The starting design was an antibody Fv modelled against a toxin from Bacteroidota, possibly one domain of it. Every structure described here, and every gain, loss or tie, is a computational estimate rather than a measurement.

Target: MTKEEVELFLQEFRAKISANIGGVGIIIKRERTANLQTMLDLELTNVTVREHLKNLSYKDYYKGPAKDSNGGADLWEFGKKIKNKEIYIKITLGSFGKPVICISFHYPVRPIKYPLK

Starting design: VH: QVQLVETGGGLVQPGGSLRLSCEASEIIIEDYDMTWVRQAPGKGLEWVSLIDSNGTISLSDSLKGRFTVSRDNSKNTMNLEMNSLRAGDTAVYYCARDGLIYDYALDVWGQGTTVTVSS VL: AIQLTQSPSSLSASVGDRVTITCQATHDKISPANWYQQKPGKAPKLLIYDTNNLQTGVPSRFSGSGFGTTFTFTISSLQPEDIATYFCHQPGYNGTIFGPGTKVEIK

Folding the sequences together gives this model.
Amino acid sequence: MTKEEVELFLQEFRAKISANIGGVGIIIKRERTANLQTMLDLELTNVTVREHLKNLSYKDYYKGPAKDSNGGADLWEFGKKIKNKEIYIKITLGSFGKPVICISFHYPVRPIKYPLK
Amino acid sequence: QVQLVETGGGLVQPGGSLRLSCEASEIIIEDYDMTWVRQAPGKGLEWVSLIDSNGTISLSDSLKGRFTVSRDNSKNTMNLEMNSLRAGDTAVYYCARDGLIYDYALDVWGQGTTVTVSS
Amino acid sequence: AIQLTQSPSSLSASVGDRVTITCQATHDKISPANWYQQKPGKAPKLLIYDTNNLQTGVPSRFSGSGFGTTFTFTISSLQPEDIATYFCHQPGYNGTIFGPGTKVEIK
């Protein structure tokens, strides 16, 4: 992936959030135990996580797009230092007219590479 | 439906070599993290190696220098080169796919190929 | 070294019994756990991913839970076809780690 391709994805991702597409703009999968534990550990709320996700840049890019084995929209993977901890982030644009989705927001279990840094 | 098929197992003498192949159908192997896992007779599962979608390779520390993993995207296969084989390498070798949706779960497994190392 | 333990190592129960298997990590890192079923002579099959999510096609009698370094796998009502060995699994920085397995049999 090039810088320009990642920036185009992030532009669309941010646009759907800001326009509150699907009513809320973004769904954060808090029911995933790793996401909830990380958010509690770092004292983050849905609001603060939303702001961190809107601030992703191409330098945070790790991998993607990749096919969702469950048939959903393509998966994009990022890493970002938040409160001095490296956080693994997996996001998708979701379906047309529906919110974007943050599937993963937790400590990495494998090393994150930053090919555009 | 997604399938993984391992080939190349067999009987080999200590010090010998084998090459295992994992061929995927209904998916492009390059799009996923792919894993080799082995299971000695009557034992549990042991991770062997990983090749991620970027082509980055990880190998179990105890197998470095003897085993090599690779991917041939034109044939849609993952390969395991095994050298300097010894009795402790006797196992069923599985290839498996990381489904990626909820991080690092092996959602598709092959049926395995048996490697037997004996004199 | 990072390890997973499983308890019990084997169990025998009657059809309809509730079965619980515990997986314990020796590290303090936040990580999900996955659970696999392996029937005799067969490849492992993913049942539970991300600690508490059922893989597609897995019966609802299977469940998972966990927080921190302790994870639990439950069969709410044991069926004859559930005779298998069950493995917990965590991904790690240098590869993946499997528990030693728990053999489940019918009395």

Numbering runs sequentially along each chain, not by an antibody scheme. The Fv sat against a lysine- and arginine-rich surface. In CDR-H3, VH D103 formed salt bridges with target R32 and K90 and hydrogen bonds with Y88, S104 and H106, while VH Y104 lay against target V109 and R110. VH D33 paired with target K63 and R110, VL D50 paired with target R32, and CDR-L3 covered target P108 to R110. This design was the first reference, the running best against which each step was compared.

Step 1 tried VL D50→Y, and predicted binding was greatly reduced. The CDR-L2 aspartate had rested against target R32 and complemented its charge, which a bulky, neutral tyrosine cannot do. No reliable pose emerged, so the cause remained uncertain.

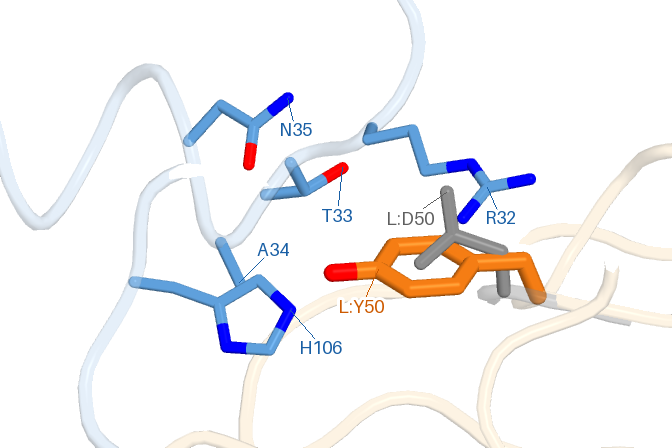
VL D50→Y near target R32, A34 and H106, with the old side chain gray, the new one orange and target residues blue. Only one of the repeated predictions is pictured each time, with dashes for its possible hydrogen bonds; the discussion ignores those that don't recur across predictions.

Step 2 combined VH L100→Q with VL Y93→I and left predicted binding essentially unchanged. The glutamine kept the backbone hydrogen bond to target K90 and added a bond to the backbone of target K67. The isoleucine only grazed target V109, where tyrosine had covered P108 to R110. Gains and losses may have cancelled, and neither mutation was kept.

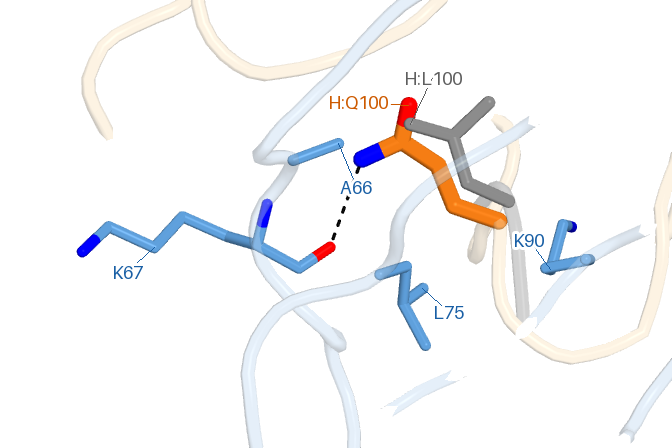
VH L100→Q with target A66, K67, L75 and K90.

With VH N54→D in step 3, the design ranked about level with the reference. This CDR-H2 residue still lay against target K63, and its new charge made a salt bridge with target K113. Exposed ion pairs often barely repay the cost of shedding water, which may explain the tie. The reference stood.

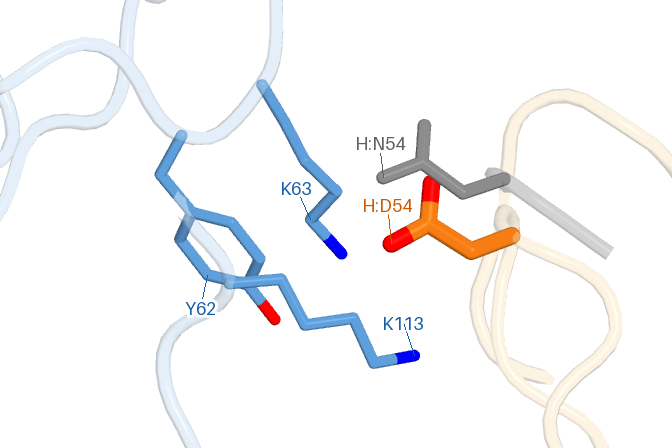
VH N54→D with target Y62, K63 and K113.

Step 4 paired VH D33→E with VH N54→D, and predicted binding improved. The longer CDR-H1 acid kept its salt bridge to target R110 but released K63, which now paired with VH D52. VH D54 again reached target K113, while VH L50 and D98 lost contact with R110. Since N54→D alone had been neutral, the gain probably needed E33, alone or in combination, perhaps by giving each basic residue its own acid. This became the reference.

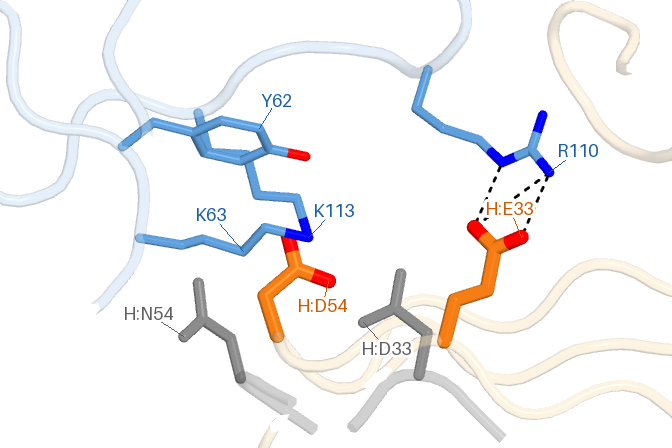
VH D33→E and N54→D with target Y62, K63, R110 and K113.

In step 5, VH L100→Y with VH D103→P ranked far lower. The leucine had nestled against target L75, E77 and K90, and the aspartate had bonded to target K90, S104 and H106. Proline lacks that charge and constrains the backbone, while tyrosine needs more room. With no dependable pose, their effects could not be separated.

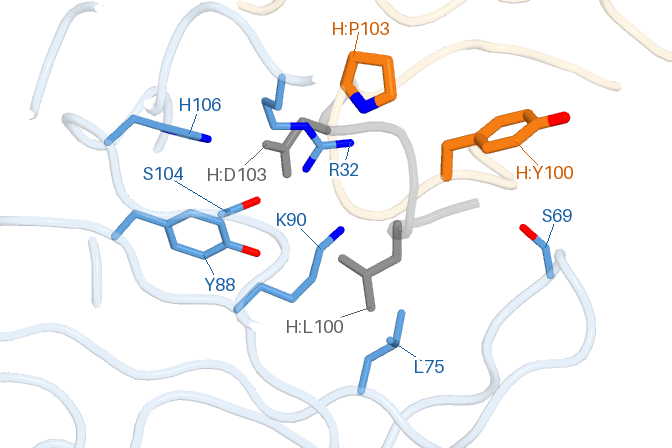
VH L100→Y and D103→P with target R32, L75, K90, S104 and H106.

Step 6, VL G92→I, improved predicted binding. This CDR-L3 position hydrogen-bonded to target R110 through its backbone both before and after. Nearby, VL N94 gained a backbone bond to target V109 and VL Y93 settled against target P108, although VL P91 left V109. Isoleucine is less flexible than glycine and may have steadied the loop. The mutation joined the reference.

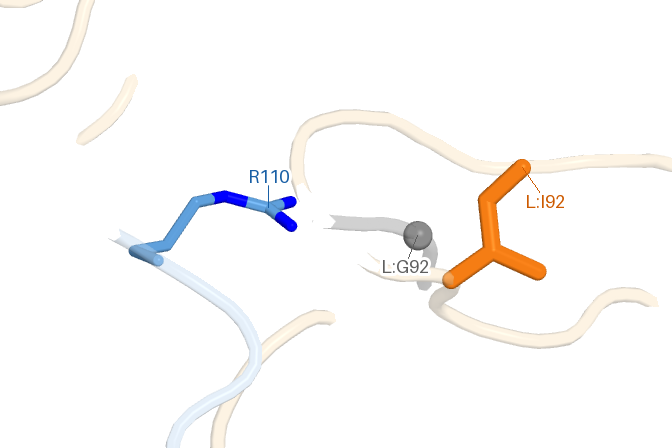
VL G92→I beside target R110.

Step 7 returned to VL D50→Y on this reference, and the design ranked far lower. The tyrosine lay against target A34 and H106, abandoning the packing and salt bridge with R32, and VL I30 lost target Q37. The ring's new contacts apparently made a poor substitute.

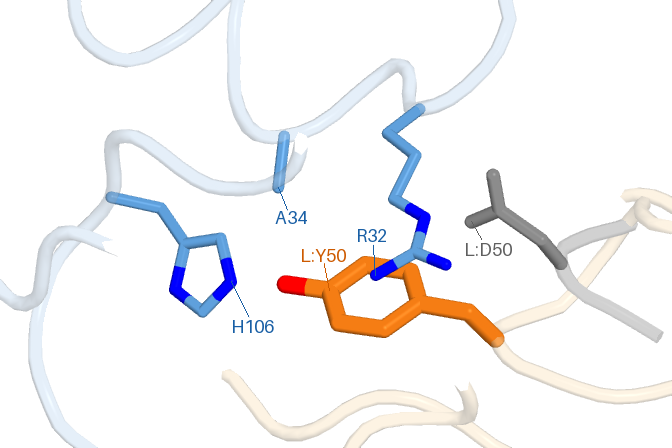
VL D50→Y with target R32, A34 and H106.

VH D103→L, in step 8, sharply reduced predicted binding. Leucine resembles aspartate in shape but can neither pair with target K90 nor hydrogen-bond to H106. It found no lasting contact and the Fv adopted another pose, suggesting that the carboxylate helped fix the binder's position.

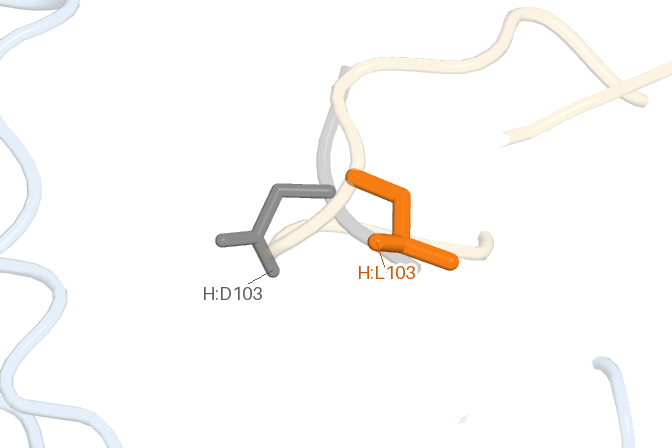
VH D103→L, with the previous binder overlaid on the new pose and no target residue near enough to draw.

Step 9 made VH Y102→S together with VL D50→Y and ranked far below the reference. The CDR-H3 tyrosine had packed against target R32 and I103, whereas the small serine only brushed R32. VL Y50 scarcely reached target A34 and H106. Because D50→Y alone had already caused a large drop, the serine's own cost was unknown.

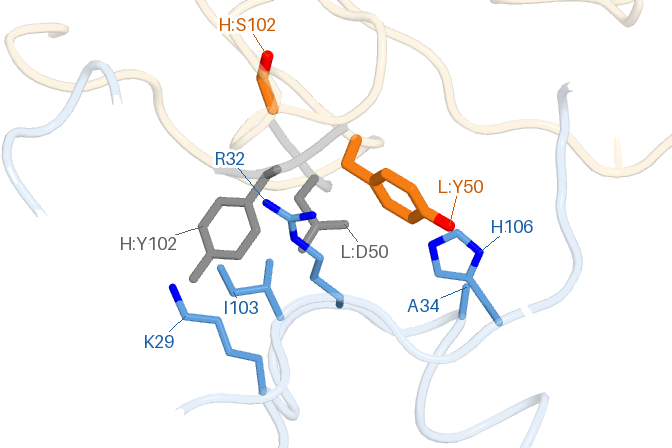
VH Y102→S and VL D50→Y with target R32, A34, I103 and H106.

For VH Y104→R in step 10, predicted binding was much reduced. The aromatic ring had lain against target V109 and R110. In the altered pose, the arginine sat close to target R32, another positive charge. Lost packing and repulsion were both plausible causes.

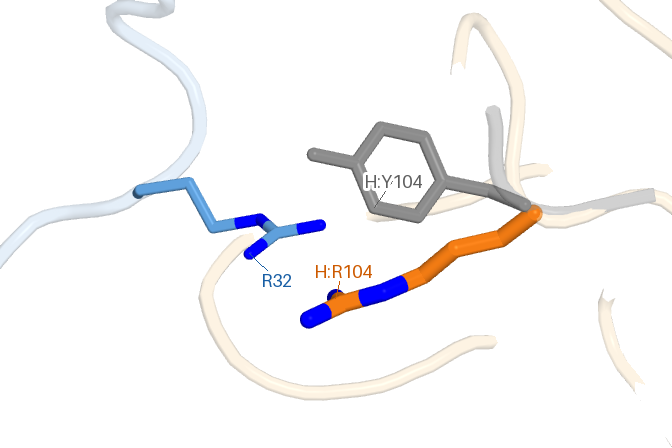
VH Y104→R near target R32, with the previous binder overlaid on the new pose.

Step 11 combined VL S31→Y with VL D50→Y and ranked lower. In CDR-L1, tyrosine reached target V109 where serine had made no stable contact, although VL Y93 lost its packing there. VL Y50 again traded target R32 for A34 and H106, now also hydrogen-bonding to H106. The drop was milder than in step 7, so Y31 may have compensated in part, but neither mutation was kept.

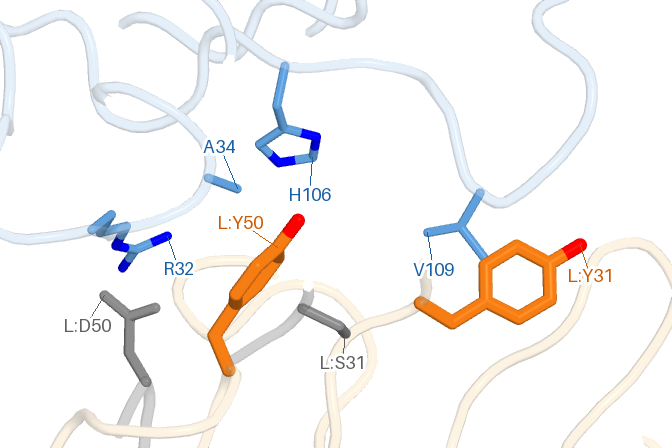
VL S31→Y and D50→Y with target R32, A34, H106 and V109.

Step 12 introduced VL G95→E, and the design ranked higher. The CDR-L3 backbone bond to target R110 persisted, with no salt bridge from the glutamate. Elsewhere, VH Y32 bonded to the backbone of target K67 and VH R97 to target S69, while VL D50 lost its salt bridge to target R32. A firmer loop or general attraction to the basic surface might account for the gain, but the contacts did not settle it. This became the reference.

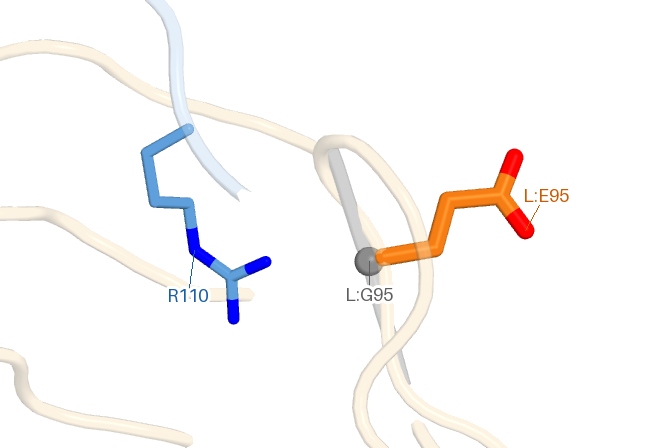
VL G95→E beside target R110.

In step 13, VL Y49→S with VL Y93→R strongly reduced predicted binding. The framework tyrosine at 49 had only skimmed target R32, and serine made no steady contact. VL Y93 had covered target V109, R110 and P111, whereas arginine made only backbone bonds to V109 and R110. Positive charge beside R110 may have been unfavorable, though neither mutation was tested alone.

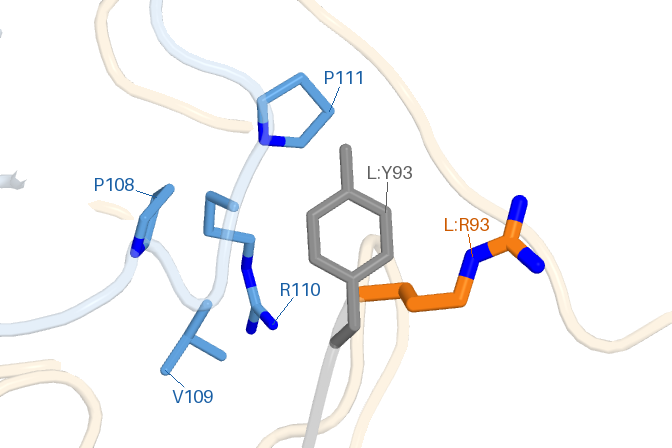
VL Y93→R with target P108, V109, R110 and P111.

Step 14, VH L100→D, reduced predicted binding. The backbone bond to target K90 survived, but packing against L75 gave way to a hydrogen bond with S69. Neutral glutamine had been tolerated in the pair at step 2, so the trouble may have been a short, charged side chain near hydrophobic target L75 and acidic E77.

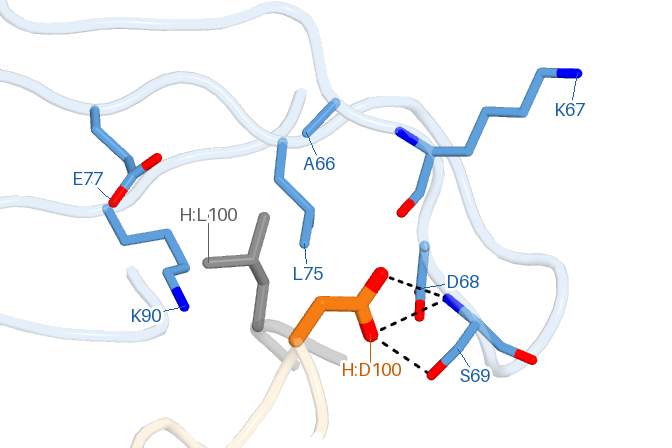
VH L100→D with target S69, L75, E77 and K90.

Predicted binding was unchanged by VH T56→S in step 15. Both CDR-H2 side chains carry a hydroxyl and both hydrogen-bonded to target K113, so threonine's methyl group appeared to add little. The reference kept threonine.

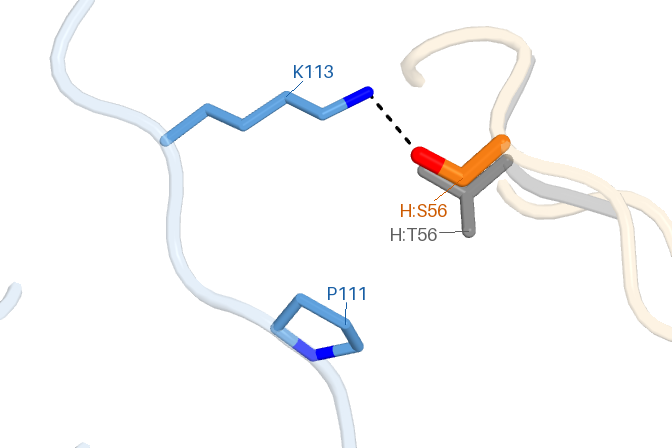
VH T56→S with target P111 and K113.

Step 16 tested VH D103→S, which ranked far lower. The aspartate had paired with target K90 and hydrogen-bonded to S104 and H106. Serine held none of these, and the pose changed. As with leucine, the missing carboxylate was the likely cause, since a small polar group did not suffice.

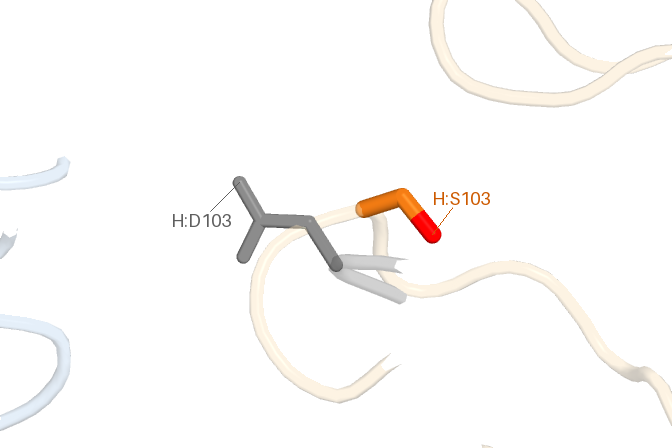
VH D103→S, with the previous binder overlaid on the new pose and no target residue near enough to draw.

With VH R97→H in step 17, predicted binding stayed about the same. The shorter histidine lost the hydrogen bond from the base of CDR-H3 to target S69, while VH L100 gained contact with target E77. That bond appeared dispensable, and the reference was retained.

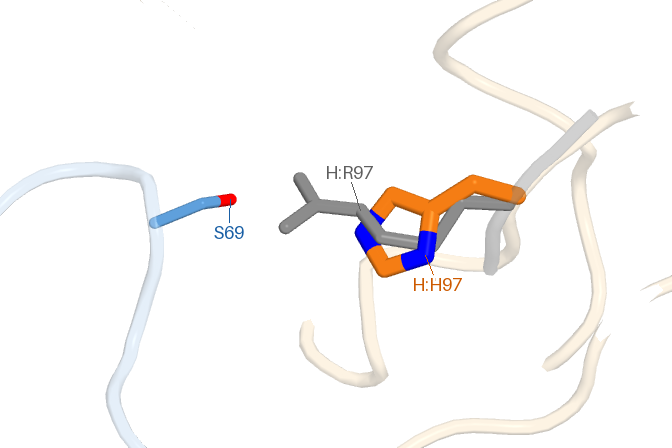
VH R97→H with target S69.

The best design was the reference from step 12, carrying VH D33→E, VH N54→D, VL G92→I and VL G95→E. It ranked far higher than the start, and its interface was predicted with confidence.

Final design: VH: QVQLVETGGGLVQPGGSLRLSCEASEIIIEDYEMTWVRQAPGKGLEWVSLIDSDGTISLSDSLKGRFTVSRDNSKNTMNLEMNSLRAGDTAVYYCARDGLIYDYALDVWGQGTTVTVSS VL: AIQLTQSPSSLSASVGDRVTITCQATHDKISPANWYQQKPGKAPKLLIYDTNNLQTGVPSRFSGSGFGTTFTFTISSLQPEDIATYFCHQPIYNETIFGPGTKVEIK

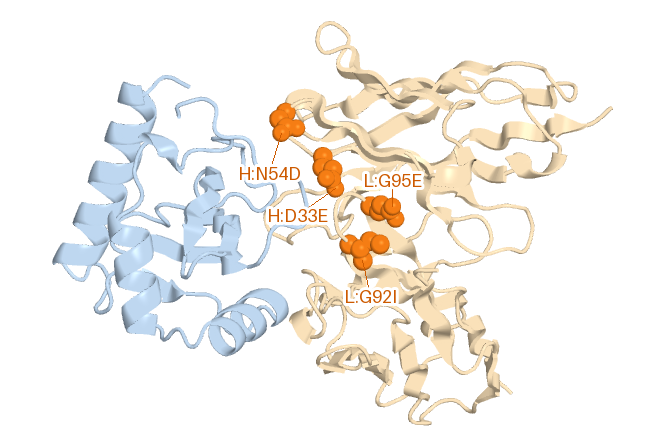
The final complex, with the target pale blue, the binder pale orange and side chains that differ from the start as orange spheres.

For this target, the predictions favored a carboxylate at VH 103 facing target K90, S104 and H106, and an aromatic ring at VH 104 against target V109 and R110. They favored acids spread along the basic surface, with VH E33, D52 and D54 meeting target R110, K63 and K113 respectively. VL 50 did better as a compact aspartate beside target R32, even though its salt bridge came and went. Leucine suited VH 100 next to target L75, and CDR-L3 benefited from isoleucine at VL 92 and glutamate at VL 95 in place of glycine, with its backbone bonded to target V109 and R110. VH 56 and 97 tolerated the substitutions tried. The predictions argued against removing the acid at VH 103, putting tyrosine at VL 50 or aspartate at VH 100, and introducing arginine at VH 104 or, less certainly, VL 93.